# Substitutions in a nanobody against cytochrome c oxidase subunit III

The target is subunit III of the cbb3-type cytochrome c oxidase from Pseudomonadota.

Target sequence: MPIRSTSLFAVLAMCFASFPTLAADPSVDVEEGREIFTKKAEPACTVCHTLADADASGAIGPNLNDLKPSADRVAAAVKSGIGVMPAFADSLTADEIATVSAYVAEVAGKE

Starting nanobody, numbered sequentially along the chain: QVQLQESGGGLVQPGGSLRLSCAASGTSSILLLMGWYRQAPGKERELVASITSSGKTKYAESVEGRFTISRDNVKNTLYLQMNSLKPEDTAMYYCRDIIRDSWGQGTQVTVSS

All structures and binding outcomes here are computational estimates, and none has been measured.

## Round 1

The binder takes Leu32 to Met and Leu33 to Pro in CDR1, and Lys56 to Tyr in CDR2. Leu32 rests on target Ala98, Leu33 grazes target Ser27 and Ala98, and Lys56 forms a salt bridge with target Glu32.

The variant is expected to be a much weaker binder and cannot be placed reliably on the target. Proline may distort CDR1, though no substitution is tested alone.

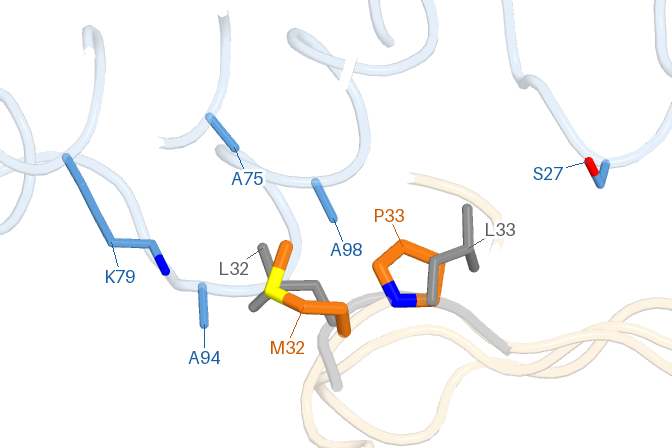
Leu32 to Met and Leu33 to Pro, overlaid on the parent's pose near target Ser27 and Ala98, with old side chains gray, new ones orange and target residues blue. Throughout, dashed lines are the polar contacts of just the one model drawn; the description keeps to bonds found in a majority of the models.

## Round 2

The starting design, still the parent, receives Leu33 to Gln, Ser54 to Pro and Arg100 to His. Leu33 lightly touches target Ser27 and Ala98, Ser54 hydrogen-bonds to target Asp95 through backbone and side chain, and Arg100 in CDR3 brushes target Asp72.

These changes are predicted to weaken binding greatly, and no dependable pose emerges. One plausible cause is that proline lacks both of serine's hydrogen-bond donors.

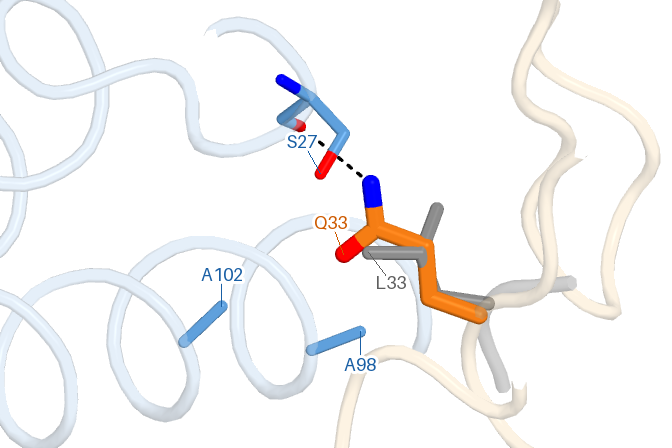
Leu33 to Gln beside target Ser27, Ala98 and Ala102.

## Round 3

The substitutions are Ser50 to Asp, Thr52 to Phe and Arg100 to Tyr. In CDR2, Ser50 grazes target Ser27, while Thr52 packs against and hydrogen-bonds to target Asp95. Arg100 just reaches target Asp72.

This design is expected to be a stronger binder and becomes the parent. Phe52 lies across target Asp95 and Ala98, Tyr100 leans on target Asp72, and Asp50 makes little contact. Binder Arg96 and Ile98 gain contacts with target Ser27. Aromatic packing may outweigh the lost Lys56 salt bridge and the lost hydrogen bonds from binder Tyr37 to target Asp25 and from the Ser54 backbone to target Asp95.

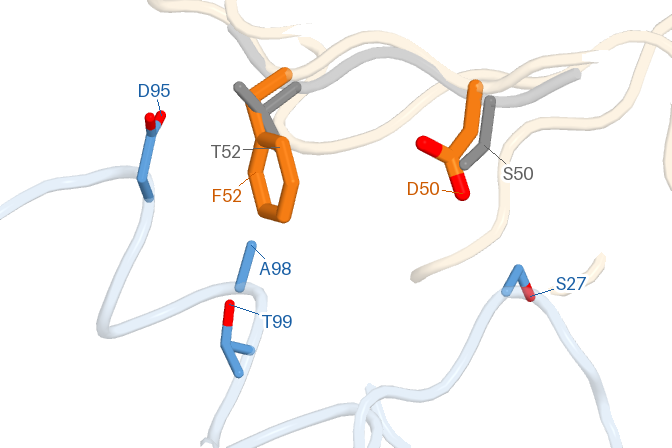
Thr52 to Phe and Ser50 to Asp with target Ser27, Asp95 and Ala98.

## Round 4

Ser54 to Asn accompanies Ile99 to Leu. Ser54 hydrogen-bonds to target Asp95. Ile99, in CDR3, sits against target Ala71, Asp72 and Ala98, its backbone hydrogen-bonded to that of Asp72.

The pair is predicted to weaken binding sharply, leaving no credible complex. Asparagine may miss serine's hydrogen bond, or leucine's branching may fit poorly between the target's helices.

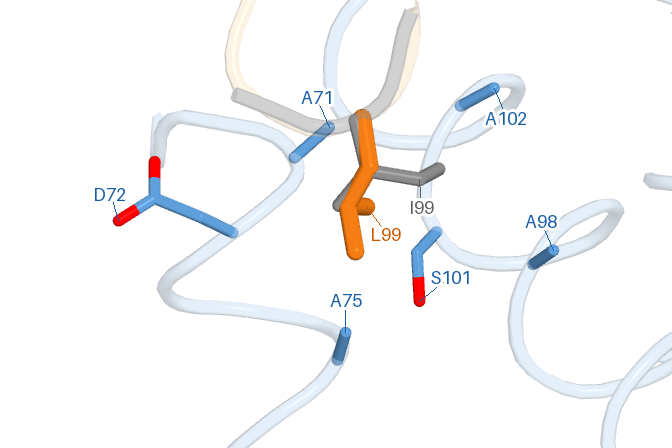
Ile99 to Leu, overlaid on the parent's pose, among target Ala71, Asp72 and Ala98.

## Round 5

Tyr100 to Pro replaces the ring that leans on target Asp72.

The result is expected to be a far weaker binder. Pro100 still contacts Asp72, but neighbouring Ile99 loses its backbone hydrogen bond, and binder Leu47 and Arg96 lose contacts with target Ser27. Proline's rigidity probably bends CDR3 away from the shape needed for that backbone pairing.

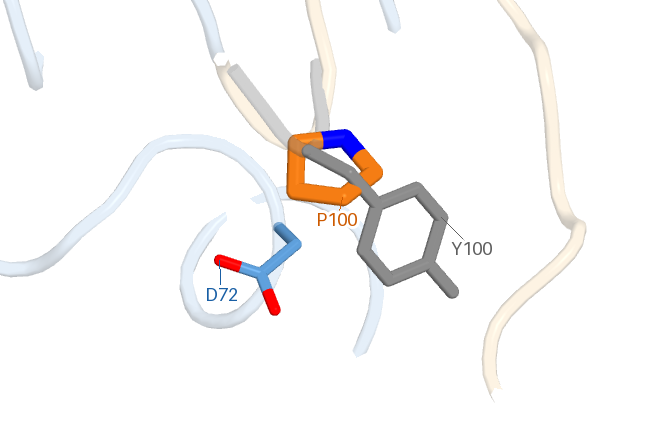
Tyr100 to Pro beside target Asp72.

## Round 6

Leu32 to Trp enlarges the CDR1 side chain resting on target Ala98.

Predicted binding is essentially unchanged, and the parent keeps leucine. Trp32 spreads over target Ala75, Lys79, Ala94, Ile97 and Ala98. Binder Ile30 also reaches Lys79, and Ser54 regains its backbone hydrogen bond. There is evidently room for bulk, but the contacts do not explain why it brings no gain.

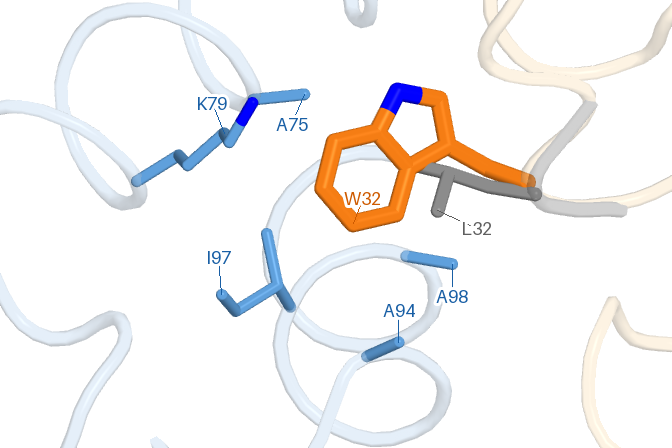
Leu32 to Trp with target Ala75, Lys79, Ala94, Ile97 and Ala98.

## Round 7

Ser28 to Thr accompanies Ile99 to Met. Ser28 in CDR1 has no lasting target contact, whereas Ile99 sits against target Ala71, Asp72 and Ala98.

The pair is predicted to strengthen binding, and both are carried forward. Met99 keeps isoleucine's contacts, including the backbone hydrogen bond, and also reaches target Ala102. Target Ser27 gains a hydrogen bond with binder Asp50 but loses contacts with Leu47 and Arg96. Since Thr28 makes no steady contact, the likelier contributor is methionine, whose flexible nonpolar chain suits an alanine-lined surface.

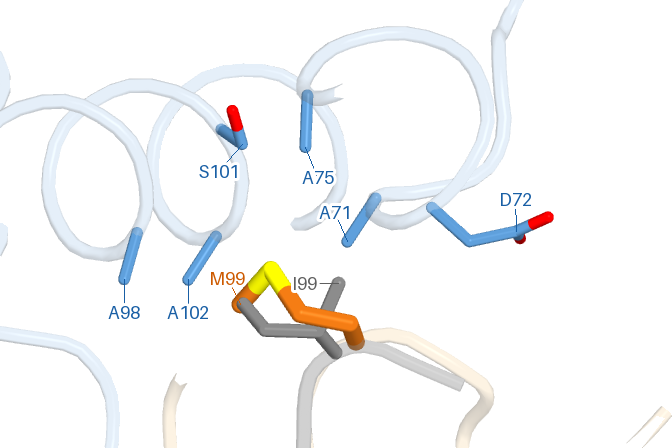
Ile99 to Met among target Ala71, Asp72, Ala98 and Ala102.

## Round 8

CDR3 takes Arg96 to Pro and Tyr100 to Gly. Arg96 forms a salt bridge with target Asp25, and Tyr100 covers target Asp72.

A much weaker binder is expected, with no reliable placement. Losing the charge pair and the ring could explain this, as could an altered loop backbone.

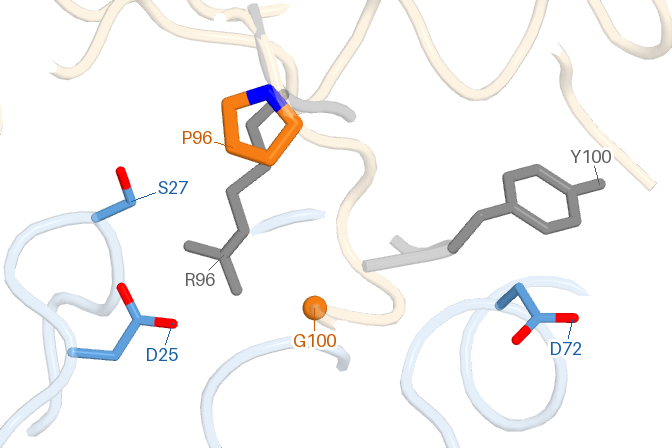
Arg96 to Pro and Tyr100 to Gly, overlaid on the parent's pose, near target Asp25 and Asp72.

## Round 9

The substitutions are Phe52 to Thr, Ser53 to Ile and Tyr100 to Arg. Phe52 covers target Asp95 and Ala98, Ser53 grazes target Ala94 and Asp95, and Tyr100 meets target Asp72.

Together they are predicted to weaken binding severely, and the pose becomes uncertain. The starting design accommodates Thr52 and Arg100, so the cause may be bulky Ile53 compounding the loss of aromatic packing.

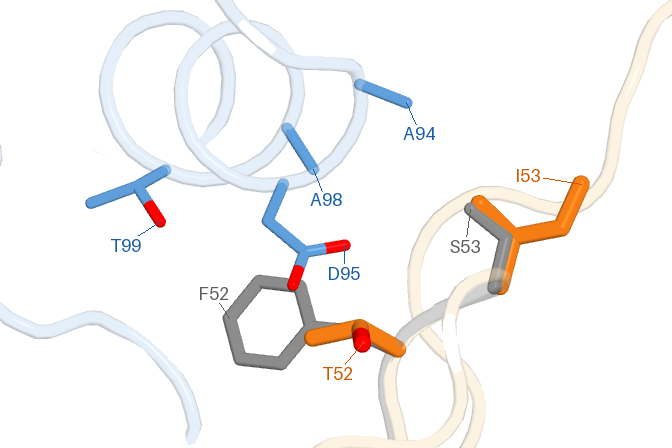
Phe52 to Thr and Ser53 to Ile, overlaid on the parent's pose, near target Ala94, Asp95 and Ala98.

## Round 10

Ile98 to Val trims a methyl group from the CDR3 residue lying against target Ser27.

This is predicted to strengthen binding, and the variant becomes the parent. Val98 keeps the contact, while binder Tyr37 settles against target Pro26 and binder Asp50 against Ser27. The smaller side chain may let this target loop sit closer to the nanobody.

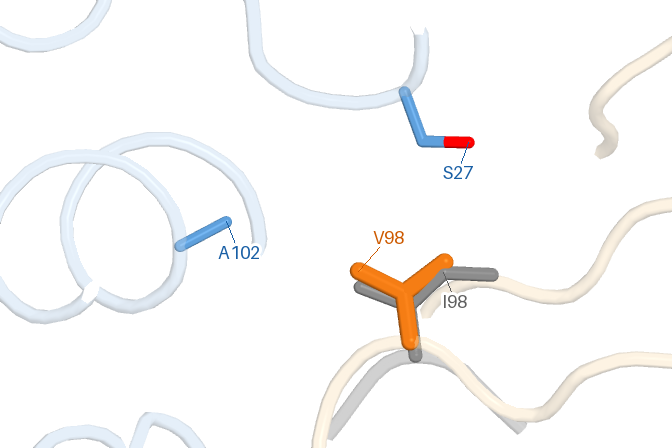
Ile98 to Val with target Ser27 and Ala102.

## Round 11

Leu33 to Met, Arg96 to Leu and Tyr100 to Arg come together. Leu33 skims target Ser27 and Ala98, Arg96 pairs with target Asp25, and Tyr100 rests on target Asp72.

The variant is expected to be a far weaker binder and has no trustworthy pose. Leucine cannot form the salt bridge, a likely but unisolated cause.

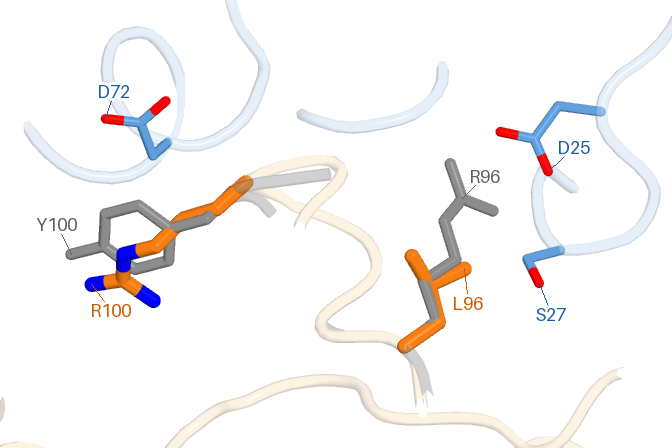
Tyr100 to Arg and Arg96 to Leu, overlaid on the parent's pose, near target Asp25 and Asp72.

## Round 12

CDR2 takes Phe52 to Leu and Ser54 to Asn. Phe52 spans target Asp95 and Ala98, and Ser54 hydrogen-bonds to Asp95.

The combination is predicted to weaken binding greatly, without a well-defined complex. Asn54 also appears in round 4, which casts suspicion on it, although losing the flat ring may matter too.

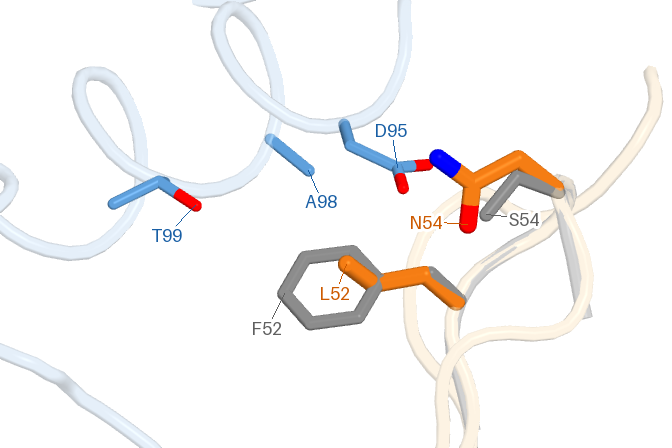
Phe52 to Leu and Ser54 to Asn, overlaid on the parent's pose, near target Asp95 and Ala98.

## Round 13

Asp50 to Tyr joins Tyr100 to Pro. Asp50 touches and hydrogen-bonds to target Ser27, and Tyr100 lies on target Asp72.

This design is expected to be a much weaker binder, and its placement is unresolved. Pro100 is damaging alone in round 5, so any crowding of the target loop by Tyr50 remains conjecture.

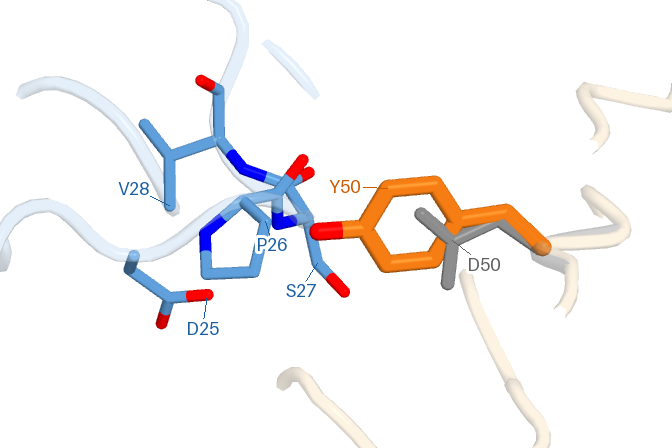
Asp50 to Tyr, overlaid on the parent's pose, near target Asp25, Pro26, Ser27 and Val28.

## Round 14

Ser53 to Asp accompanies Tyr100 to Asp. Ser53 brushes target Ala94 and Asp95, while Tyr100 covers target Asp72.

The pair is predicted to weaken binding, though less drastically. Asp53 only grazes target Asp95, Asp100 scarcely reaches target Asp72, and binder Asp50 loses its packing against target Ser27. Both new carboxylates face aspartates, so repulsion probably adds to the lost ring contact.

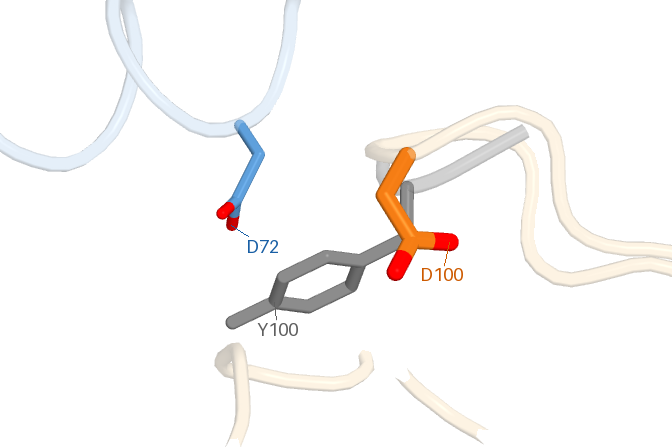
Tyr100 to Asp beside target Asp72.

## Round 15

The substitutions are Phe52 to Ser, Arg96 to Pro and Val98 to Arg. Phe52 contacts target Asp95 and Ala98, Arg96 pairs with target Asp25, and Val98 meets target Ser27.

A far weaker binder is expected, and no convincing pose is found. The ring and the original salt bridge are removed, and arginine may be too large where valine is favored over isoleucine.

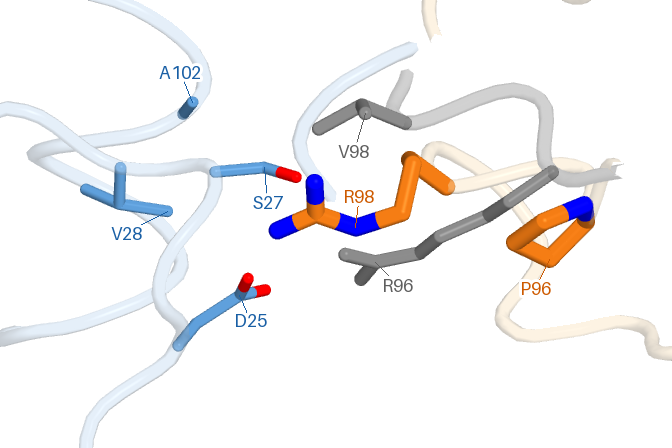
Val98 to Arg and Arg96 to Pro, overlaid on the parent's pose, near target Asp25 and Ser27.

## Round 16

The parent receives Ser53 to Glu, Arg96 to Tyr and Tyr100 to Arg. Ser53 skims target Ala94 and Asp95, Arg96 bridges to target Asp25, and Tyr100 leans on target Asp72.

These substitutions are predicted to weaken binding heavily, leaving no reliable pose. Plausibly, tyrosine cannot replace arginine's charge and Glu53 is repelled by target Asp95.

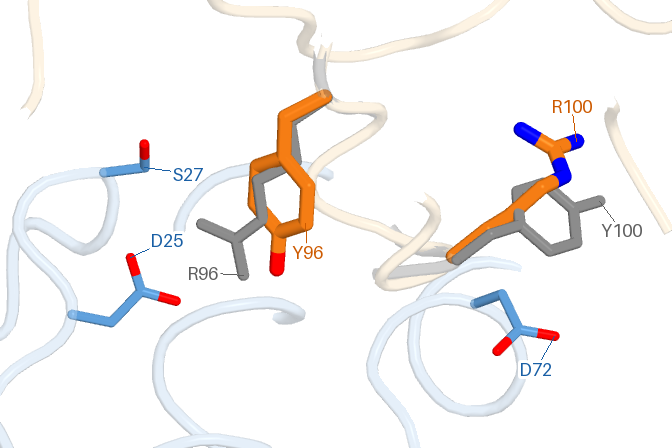
Arg96 to Tyr and Tyr100 to Arg, overlaid on the parent's pose, near target Asp25 and Asp72.

## What the predictions favor

The best design comes from round 10 and is expected to be a much stronger binder than the start. It carries Ser28 to Thr, Ser50 to Asp, Thr52 to Phe, Ile98 to Val, Ile99 to Met and Arg100 to Tyr.

Final sequence: QVQLQESGGGLVQPGGSLRLSCAASGTTSILLLMGWYRQAPGKERELVADIFSSGKTKYAESVEGRFTISRDNVKNTLYLQMNSLKPEDTAMYYCRDVMYDSWGQGTQVTVSS

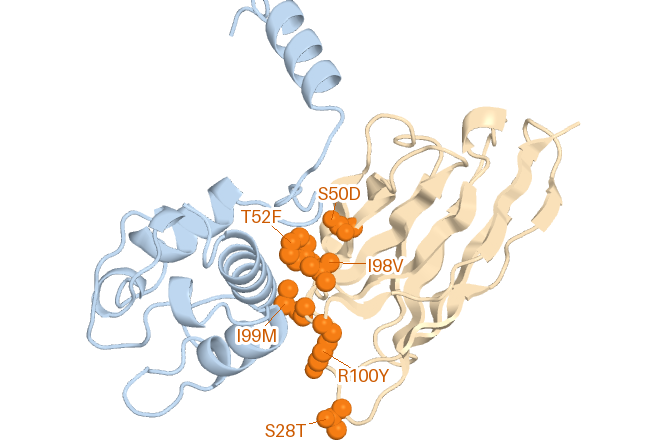
The final complex, with the target pale blue, the binder pale orange and side chains that differ from the start as orange spheres.

At the target's Asp25–Pro26–Ser27 loop, the predictions favor binder Arg96 for the salt bridge, with compact Val98 and hydrogen-bonding Asp50 against Ser27. Binder Lys58 and framework residues Tyr37 and Leu47 also hold this loop.

On the target's helices, they favor flexible, nonpolar Met99 among the alanines, with its backbone bonded to target Asp72, and aromatic rings at binder positions 52 and 100. Small, polar Ser54 suits target Asp95, and binder position 32 accepts leucine or tryptophan. Among the gains, only Val98 is tested alone.

The predictions disfavor proline at binder position 100. Combined substitutions also argue, less directly, against replacing Arg96, Phe52 or Ser54, adding other loop prolines, or placing acidic side chains opposite target Asp72 and Asp95.